# Designing a minibinder against a STAS domain-containing protein

The target is a STAS domain-containing protein from Insolitispirillum peregrinum.

Target sequence: MVEINRSGTEIRLTFDRRQTLAEAEQTKDHLMAALSAGDVQTVWLDCMPTDEMDISFLQLLLAARKMGQARGIAVSLTAPATDALADTLARAGLARPGDGGKGWFDSFWAGGQG

Starting binder: MRREIIEIREEVLESDEDSETLLEILEELSDIVAKRPGEDYDFLGSAAEELIEIFEEGRFSSERIRANLLAVIDLAEWYEQR

All structures and binding effects here are computed predictions, presumably reasonable guesses but not measurements.

## Helix 4 and its neighbours

Problem: Binder Val72, in helix 4, rests against target Gln59. Determine whether predicted binding rises after Val72Ala.

Solution: Yes, it rises, and this variant becomes the incumbent, the best design so far. Ala72 makes a backbone hydrogen bond with Gln59, binder Asn68 now bonds to it through backbone too, and binder Leu75 reaches it. The smaller side chain probably gives Gln59 room against the helix.

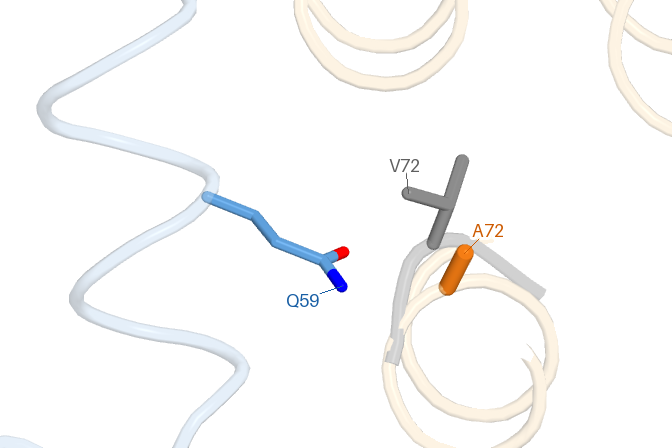
Val72Ala beside target Gln59, with the old side chain gray, the new one orange and target residues blue. These views use one predicted model apiece and draw its polar contacts as dashes; a bond that most other predictions lack is treated as absent in the text.

Problem: Binder Leu75 touches target Leu21, Ser56, Gln59 and Leu60. Relative to the incumbent, would Leu75Ile be expected to raise or lower binding?

Solution: Lower it, most likely, so leucine stays. Ile75 keeps only Ser56, and binder Glu49 loses target Lys66. Isoleucine branches nearer the backbone and, in this setting, seems unable to reach the target's two leucines.

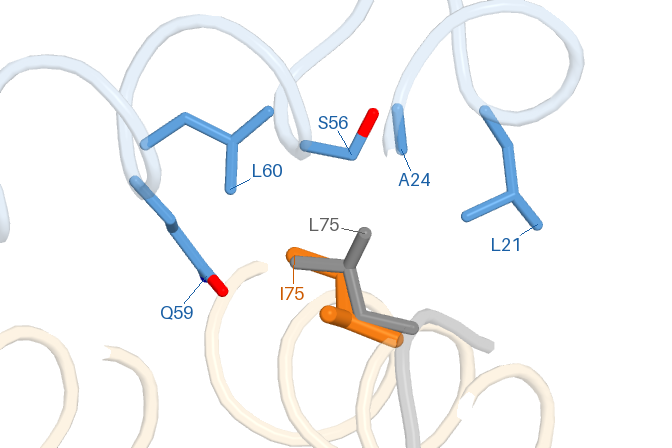
Leu75Ile with target Leu21, Ala24, Ser56, Gln59 and Leu60.

Problem: Binder Ser46, in helix 3, meets target Ala63 and Lys66, while in helix 4 Ala71 meets target Ile55 and Trp78 meets target Leu21. What verdict would you give Ser46Ala, Ala71Thr and Trp78Lys together?

Solution: Favorable; predicted binding goes up, and all three are kept. Ala46 and Lys78 retain their partners, while Thr71 adds target Ser56 and Gln59. Threonine may fill a gap and alanine may steady its helix, but no replacement can be credited alone.

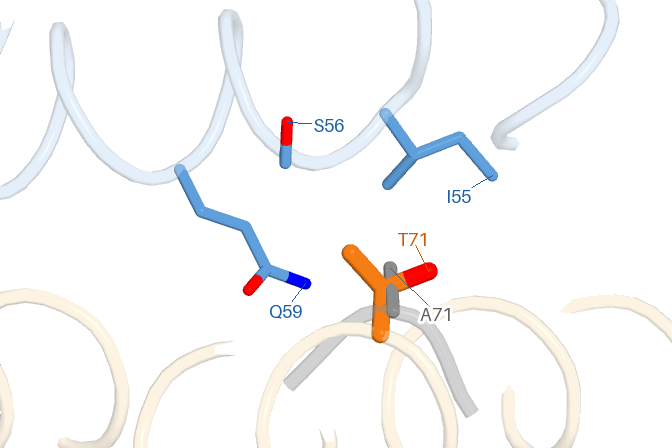
Ala71Thr with target Ile55, Ser56 and Gln59.

Problem: Binder Tyr79 lies against target Lys28. What's the binding verdict on Tyr79Phe?

Solution: Favorable: stronger binding is predicted, giving a new incumbent. Phe79 contacts target Ala24, Glu25 and Leu60 as well as Lys28. Shedding the hydroxyl probably lets the ring settle closer without burying a polar group.

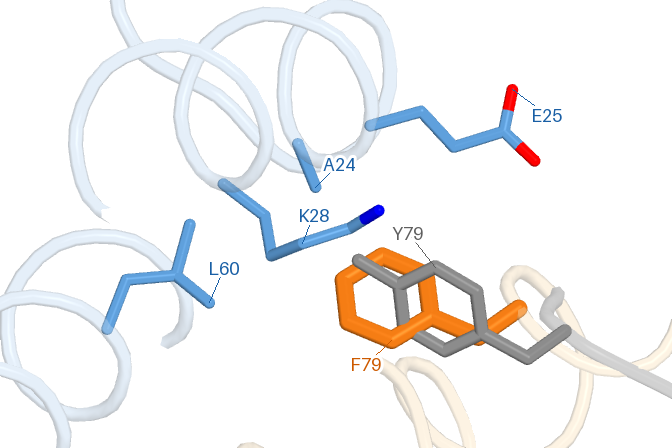
Tyr79Phe with target Ala24, Glu25, Lys28 and Leu60.

Problem: Binder Glu50, in helix 3, touches target Leu62 and Lys66 and forms a salt bridge with Arg65, but lies near the like-charged Asp106. The binder's terminal Arg82 grazes target Glu25. How is binding affected by Glu50Ser with Arg82Ser?

Solution: Positively, by prediction, and both carry forward. Ser50 only brushes Leu62 and Lys66, while Ser82 nestles against Glu25 and hydrogen-bonds to it. That bond, or relief of repulsion from Asp106, may outweigh the loss of salt bridges from Glu50 and binder Glu49.

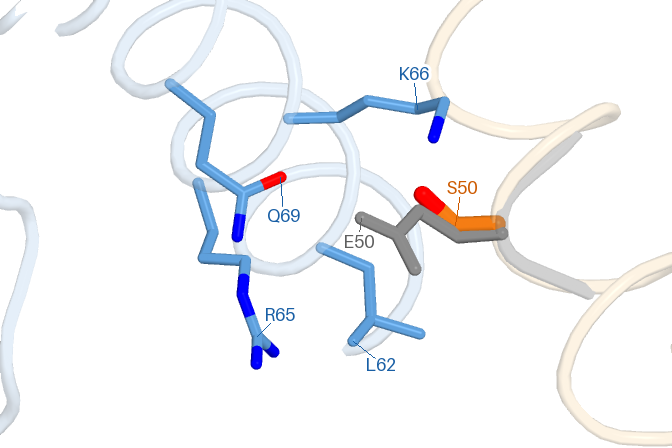
Glu50Ser with target Leu62, Arg65, Lys66 and Gln69.

## Around target Gln59 and Leu21

Problem: Binder Asn68 has a backbone hydrogen bond with target Gln59 and bonds to the backbone of target Ala92. Is the Asn68His variant predicted to bind worse than the incumbent?

Solution: No, they're comparable, and Asn68 stays. His68 keeps both bonds, adds another to Gln59 and touches target Ile55, while binder Phe60 loses target Gly93. Either polar residue appears to serve here.

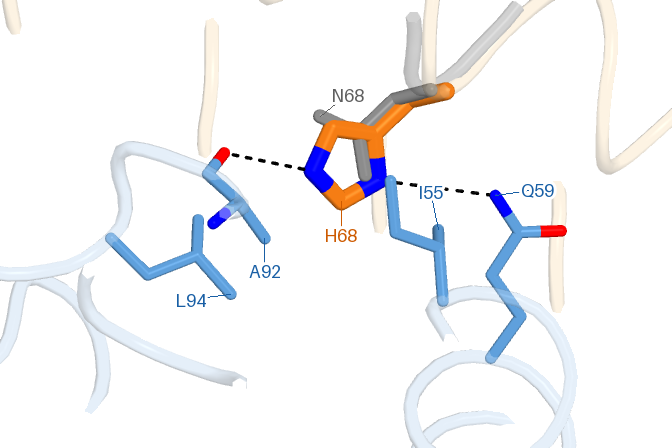
Asn68His with target Ile55, Gln59, Ala92 and Leu94.

Problem: Binder Leu75 still touches target Leu21, Ser56, Gln59 and Leu60. Determine whether predicted binding rises after Leu75Ile in the present incumbent.

Solution: No, it stays flat, and leucine is retained. This time Ile75 holds Ser56, Gln59 and Leu60, missing only Leu21, though binder Phe43 loses target Ala64. The replacements adopted since the earlier attempt may help isoleucine fit.

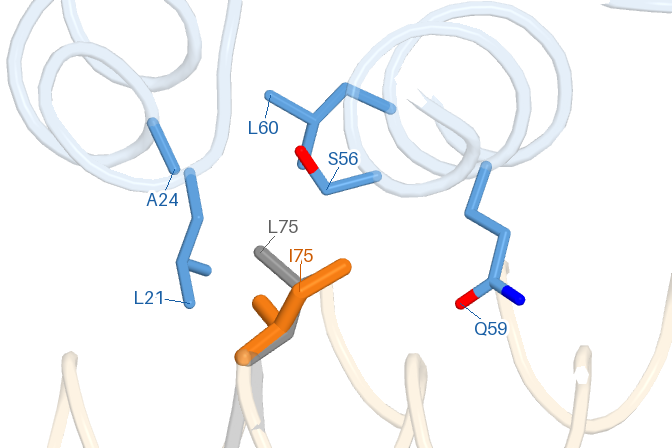
Leu75Ile with target Leu21, Ala24, Ser56, Gln59 and Leu60.

Problem: Binder Asp74, in helix 4, sits against target Leu21. Would Asp74Ser be expected to raise or lower binding?

Solution: Neither; it would likely leave binding unchanged, so Asp74 remains. Serine keeps the contact, which suggests that the charge contributes little beside a nonpolar partner.

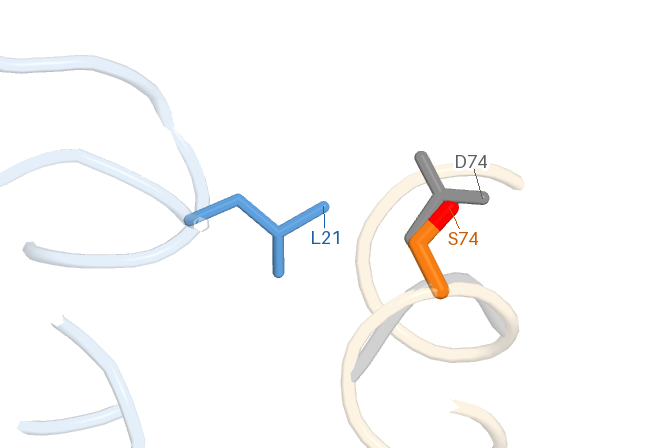
Asp74Ser beside target Leu21.

Problem: Binder Glu39, early in helix 3, touches target Met32, and Asn68 bonds with target Gln59 and Ala92. What verdict would you give Glu39Pro with Asn68His?

Solution: Neutral; predicted binding is flat, and neither is adopted. Pro39 keeps Met32, His68 repeats its earlier contacts, and binder Ile54 gains target Asp106. Proline is probably tolerated because a helix's first turn does not need the amide hydrogen it lacks.

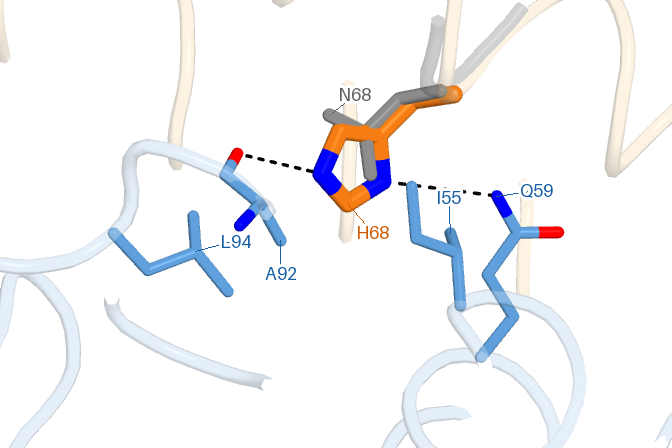
Asn68His with target Ile55, Gln59, Ala92 and Leu94.

## The hydrophobic centre and its rim

Problem: Binder Phe43, in helix 3, is surrounded by target Lys28, Leu31, Met32, Leu60, Ala63, Ala64 and Met67. Binder Leu75 and Phe79 cover the adjoining surface and also meet Leu60. What's the binding verdict on Phe43Tyr, Leu75Ala and Phe79Glu together?

Solution: Unfavorable: far weaker binding is predicted, and the incumbent stands. The variant cannot be placed reliably on the target, so its contacts are unknown. A hydroxyl in a greasy pocket, a cavity at 75 and an acid near target Glu25 could each contribute.

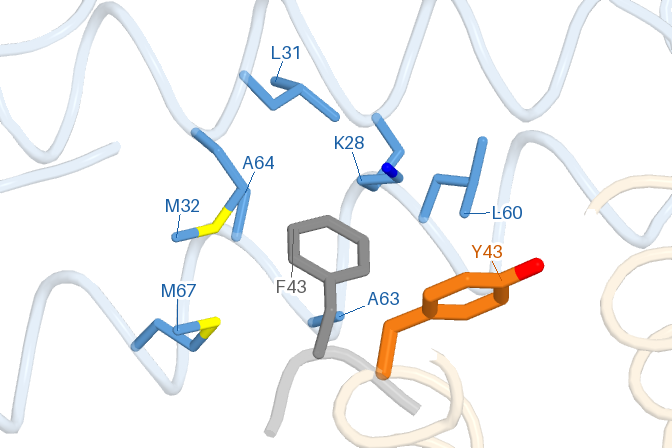
Phe43Tyr, laid onto the earlier design's pose, with target Lys28, Leu31, Met32, Leu60, Ala63, Ala64 and Met67.

Problem: Binder Glu63, in helix 4, has no lasting contact with the target. How is predicted binding affected by Glu63Asp?

Solution: It isn't, really, and Glu63 stays. Aspartate finds no steady partner either, so shortening this side chain presumably goes unfelt at the interface.

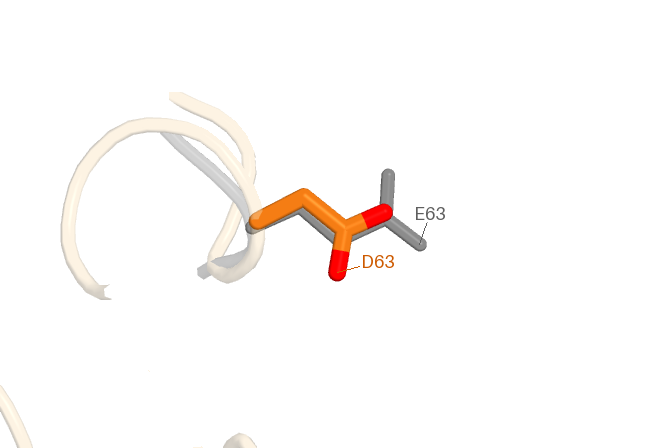
Glu63Asp, with no target residue close enough to draw.

Problem: In helix 3, binder Asp42 skims target Met67, and Ile54 touches target Leu62 and Phe105. Binder Leu75 has its usual partners, including target Leu60. Is the variant with Asp42Leu, Ile54Phe and Leu75Gln predicted to bind worse than the incumbent?

Solution: Yes, worse, so it is dropped. Leu42 still only skims Met67. Phe54 trades Leu62 for target Gly93 and Leu94, while binder Phe60 loses Gly93. Gln75 stays against target Leu21, Ser56 and Leu60 and hydrogen-bonds to Gln59. Burying a polar amide among leucines may be costly, or the new ring may crowd Phe60; the causes cannot be separated.

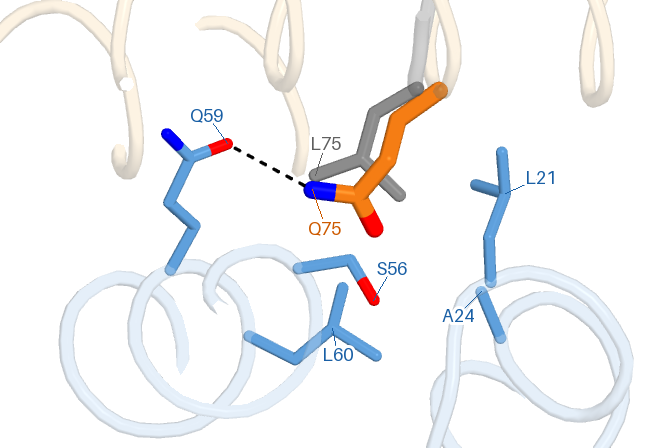
Leu75Gln with target Leu21, Ala24, Ser56, Gln59 and Leu60.

## The outer edges of helices 3 and 4

Problem: Binder Glu57, at the end of helix 3, just reaches target Phe105. Determine whether predicted binding rises after Glu57Lys.

Solution: No, it stays flat, and the incumbent holds. Lys57 makes no stable target contact, so the position is probably too peripheral for charge to matter.

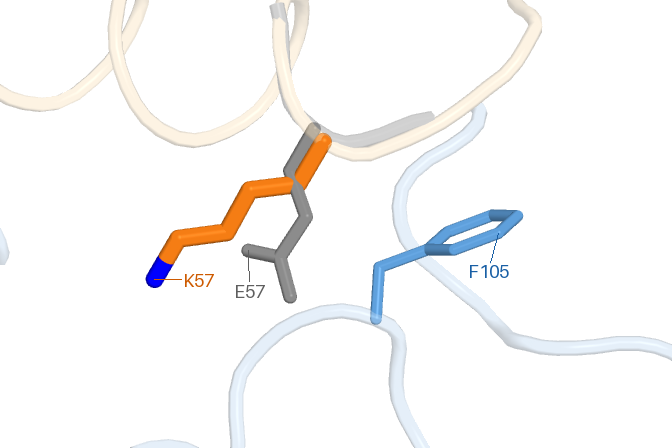
Glu57Lys near target Phe105.

Problem: Binder Glu53, in helix 3, forms a salt bridge with target Lys66. Would Glu53Ile be expected to raise or lower binding?

Solution: Neither, most likely, and Glu53 is kept. Ile53 gives up the bridge and only grazes Lys66. Surface ion pairs compete with water, which may explain why this one is dispensable.

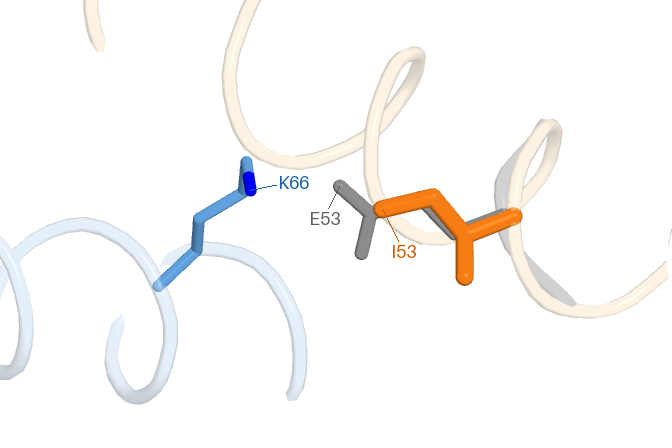
Glu53Ile near target Lys66.

Problem: Binder Phe79 contacts target Ala24, Glu25, Lys28 and Leu60, and Ser82 hydrogen-bonds to Glu25. What verdict would you give Phe79Arg with Ser82Asp?

Solution: Unfavorable; predicted binding goes down, and both are discarded. Arg79 hardly reaches Glu25, and Asp82 sets a negative charge beside it. Contacts shift elsewhere, including a new salt bridge from binder Glu39 to target Arg71. Repulsion in place of a hydrogen bond is a plausible cause, as is losing the ring.

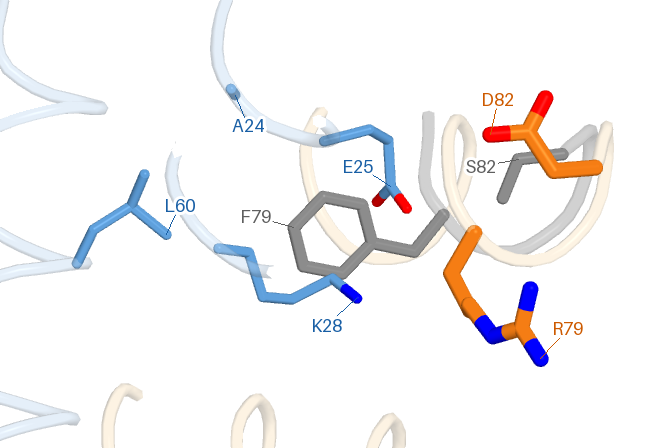
Phe79Arg and Ser82Asp with target Ala24, Glu25, Lys28 and Leu60.

Problem: Binder Glu57 still lies at the fringe of target Phe105. What's the binding verdict on Glu57Met?

Solution: Indifferent: no real change is predicted, so Glu57 remains. Methionine also touches Phe105 only lightly, apparently too far out for its nonpolar character to help.

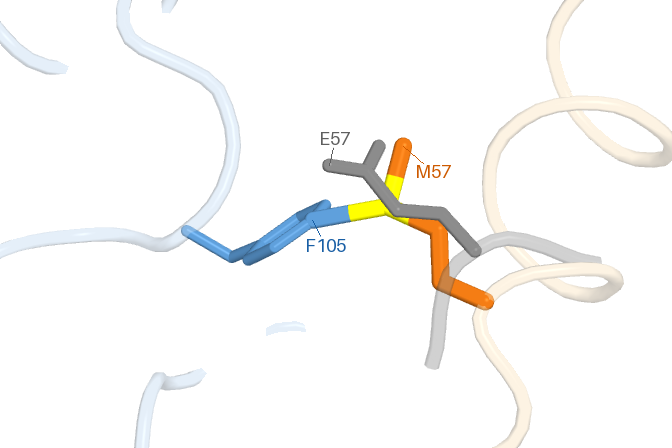
Glu57Met near target Phe105.

Problem: Binder Phe79 again starts against target Ala24, Glu25, Lys28 and Leu60. How is predicted binding affected by Phe79Arg alone?

Solution: Hardly at all, and phenylalanine stays. Arg79 loses the ring's packing and sits near the like-charged Lys28, so its own contacts do not explain the result. The salt bridge from binder Glu39 to target Arg71 reappears and may compensate. The paired variant's decline therefore seems to need Ser82Asp, alone or in combination.

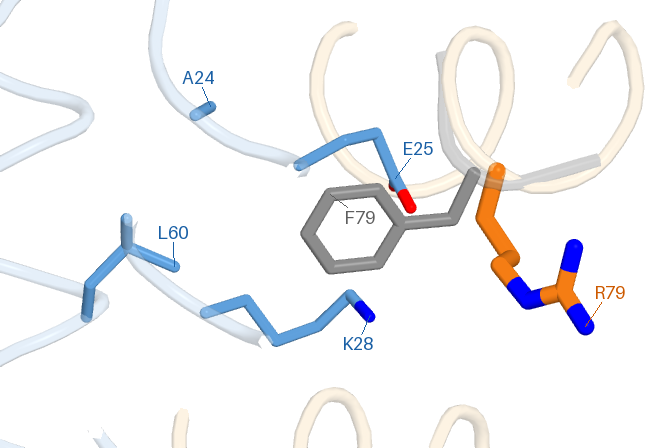
Phe79Arg with target Ala24, Glu25, Lys28 and Leu60.

## What the target wants

The best design carries Ser46Ala, Glu50Ser, Ala71Thr, Val72Ala, Trp78Lys, Tyr79Phe and Arg82Ser. It is predicted to bind far better than the start, with a confidently modelled interface.

Final binder: MRREIIEIREEVLESDEDSETLLEILEELSDIVAKRPGEDYDFLGAAAESLIEIFEEGRFSSERIRANLLTAIDLAEKFEQS

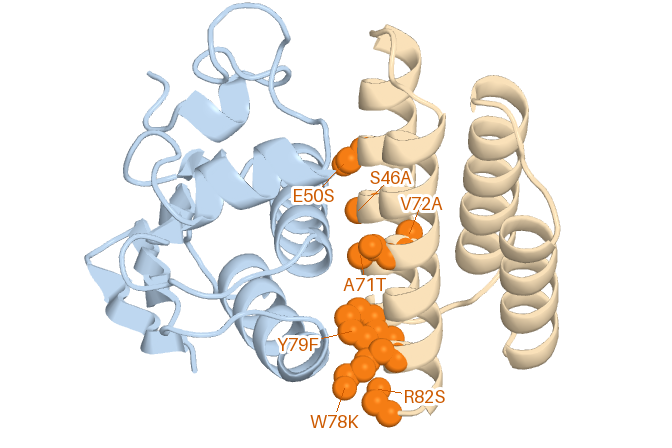
The final complex, with the target pale blue, the binder pale orange and side chains that differ from the start as orange spheres.

The predictions favor a hydrophobic centre around target Leu60, built from binder Phe43, Leu75 and Phe79. Phe43 has the widest reach, though it is never replaced alone. At 75, isoleucine at best matches leucine. At 79, phenylalanine beats tyrosine, yet arginine is tolerated.

Around target Gln59, they favor a small residue at binder position 72 and a hydrogen-bonding asparagine or histidine at 68. Ala46, Thr71 and Lys78 help as a group, as do Ser50 and Ser82, both small neutral residues near target acids. Binder positions 39, 53, 57, 63 and 74 accept the replacements tried without predicted gain.

The predictions argue against making the centre smaller and more polar at several positions at once and, more tentatively, against glutamine at binder position 75 or an acid at 82, beside target Glu25.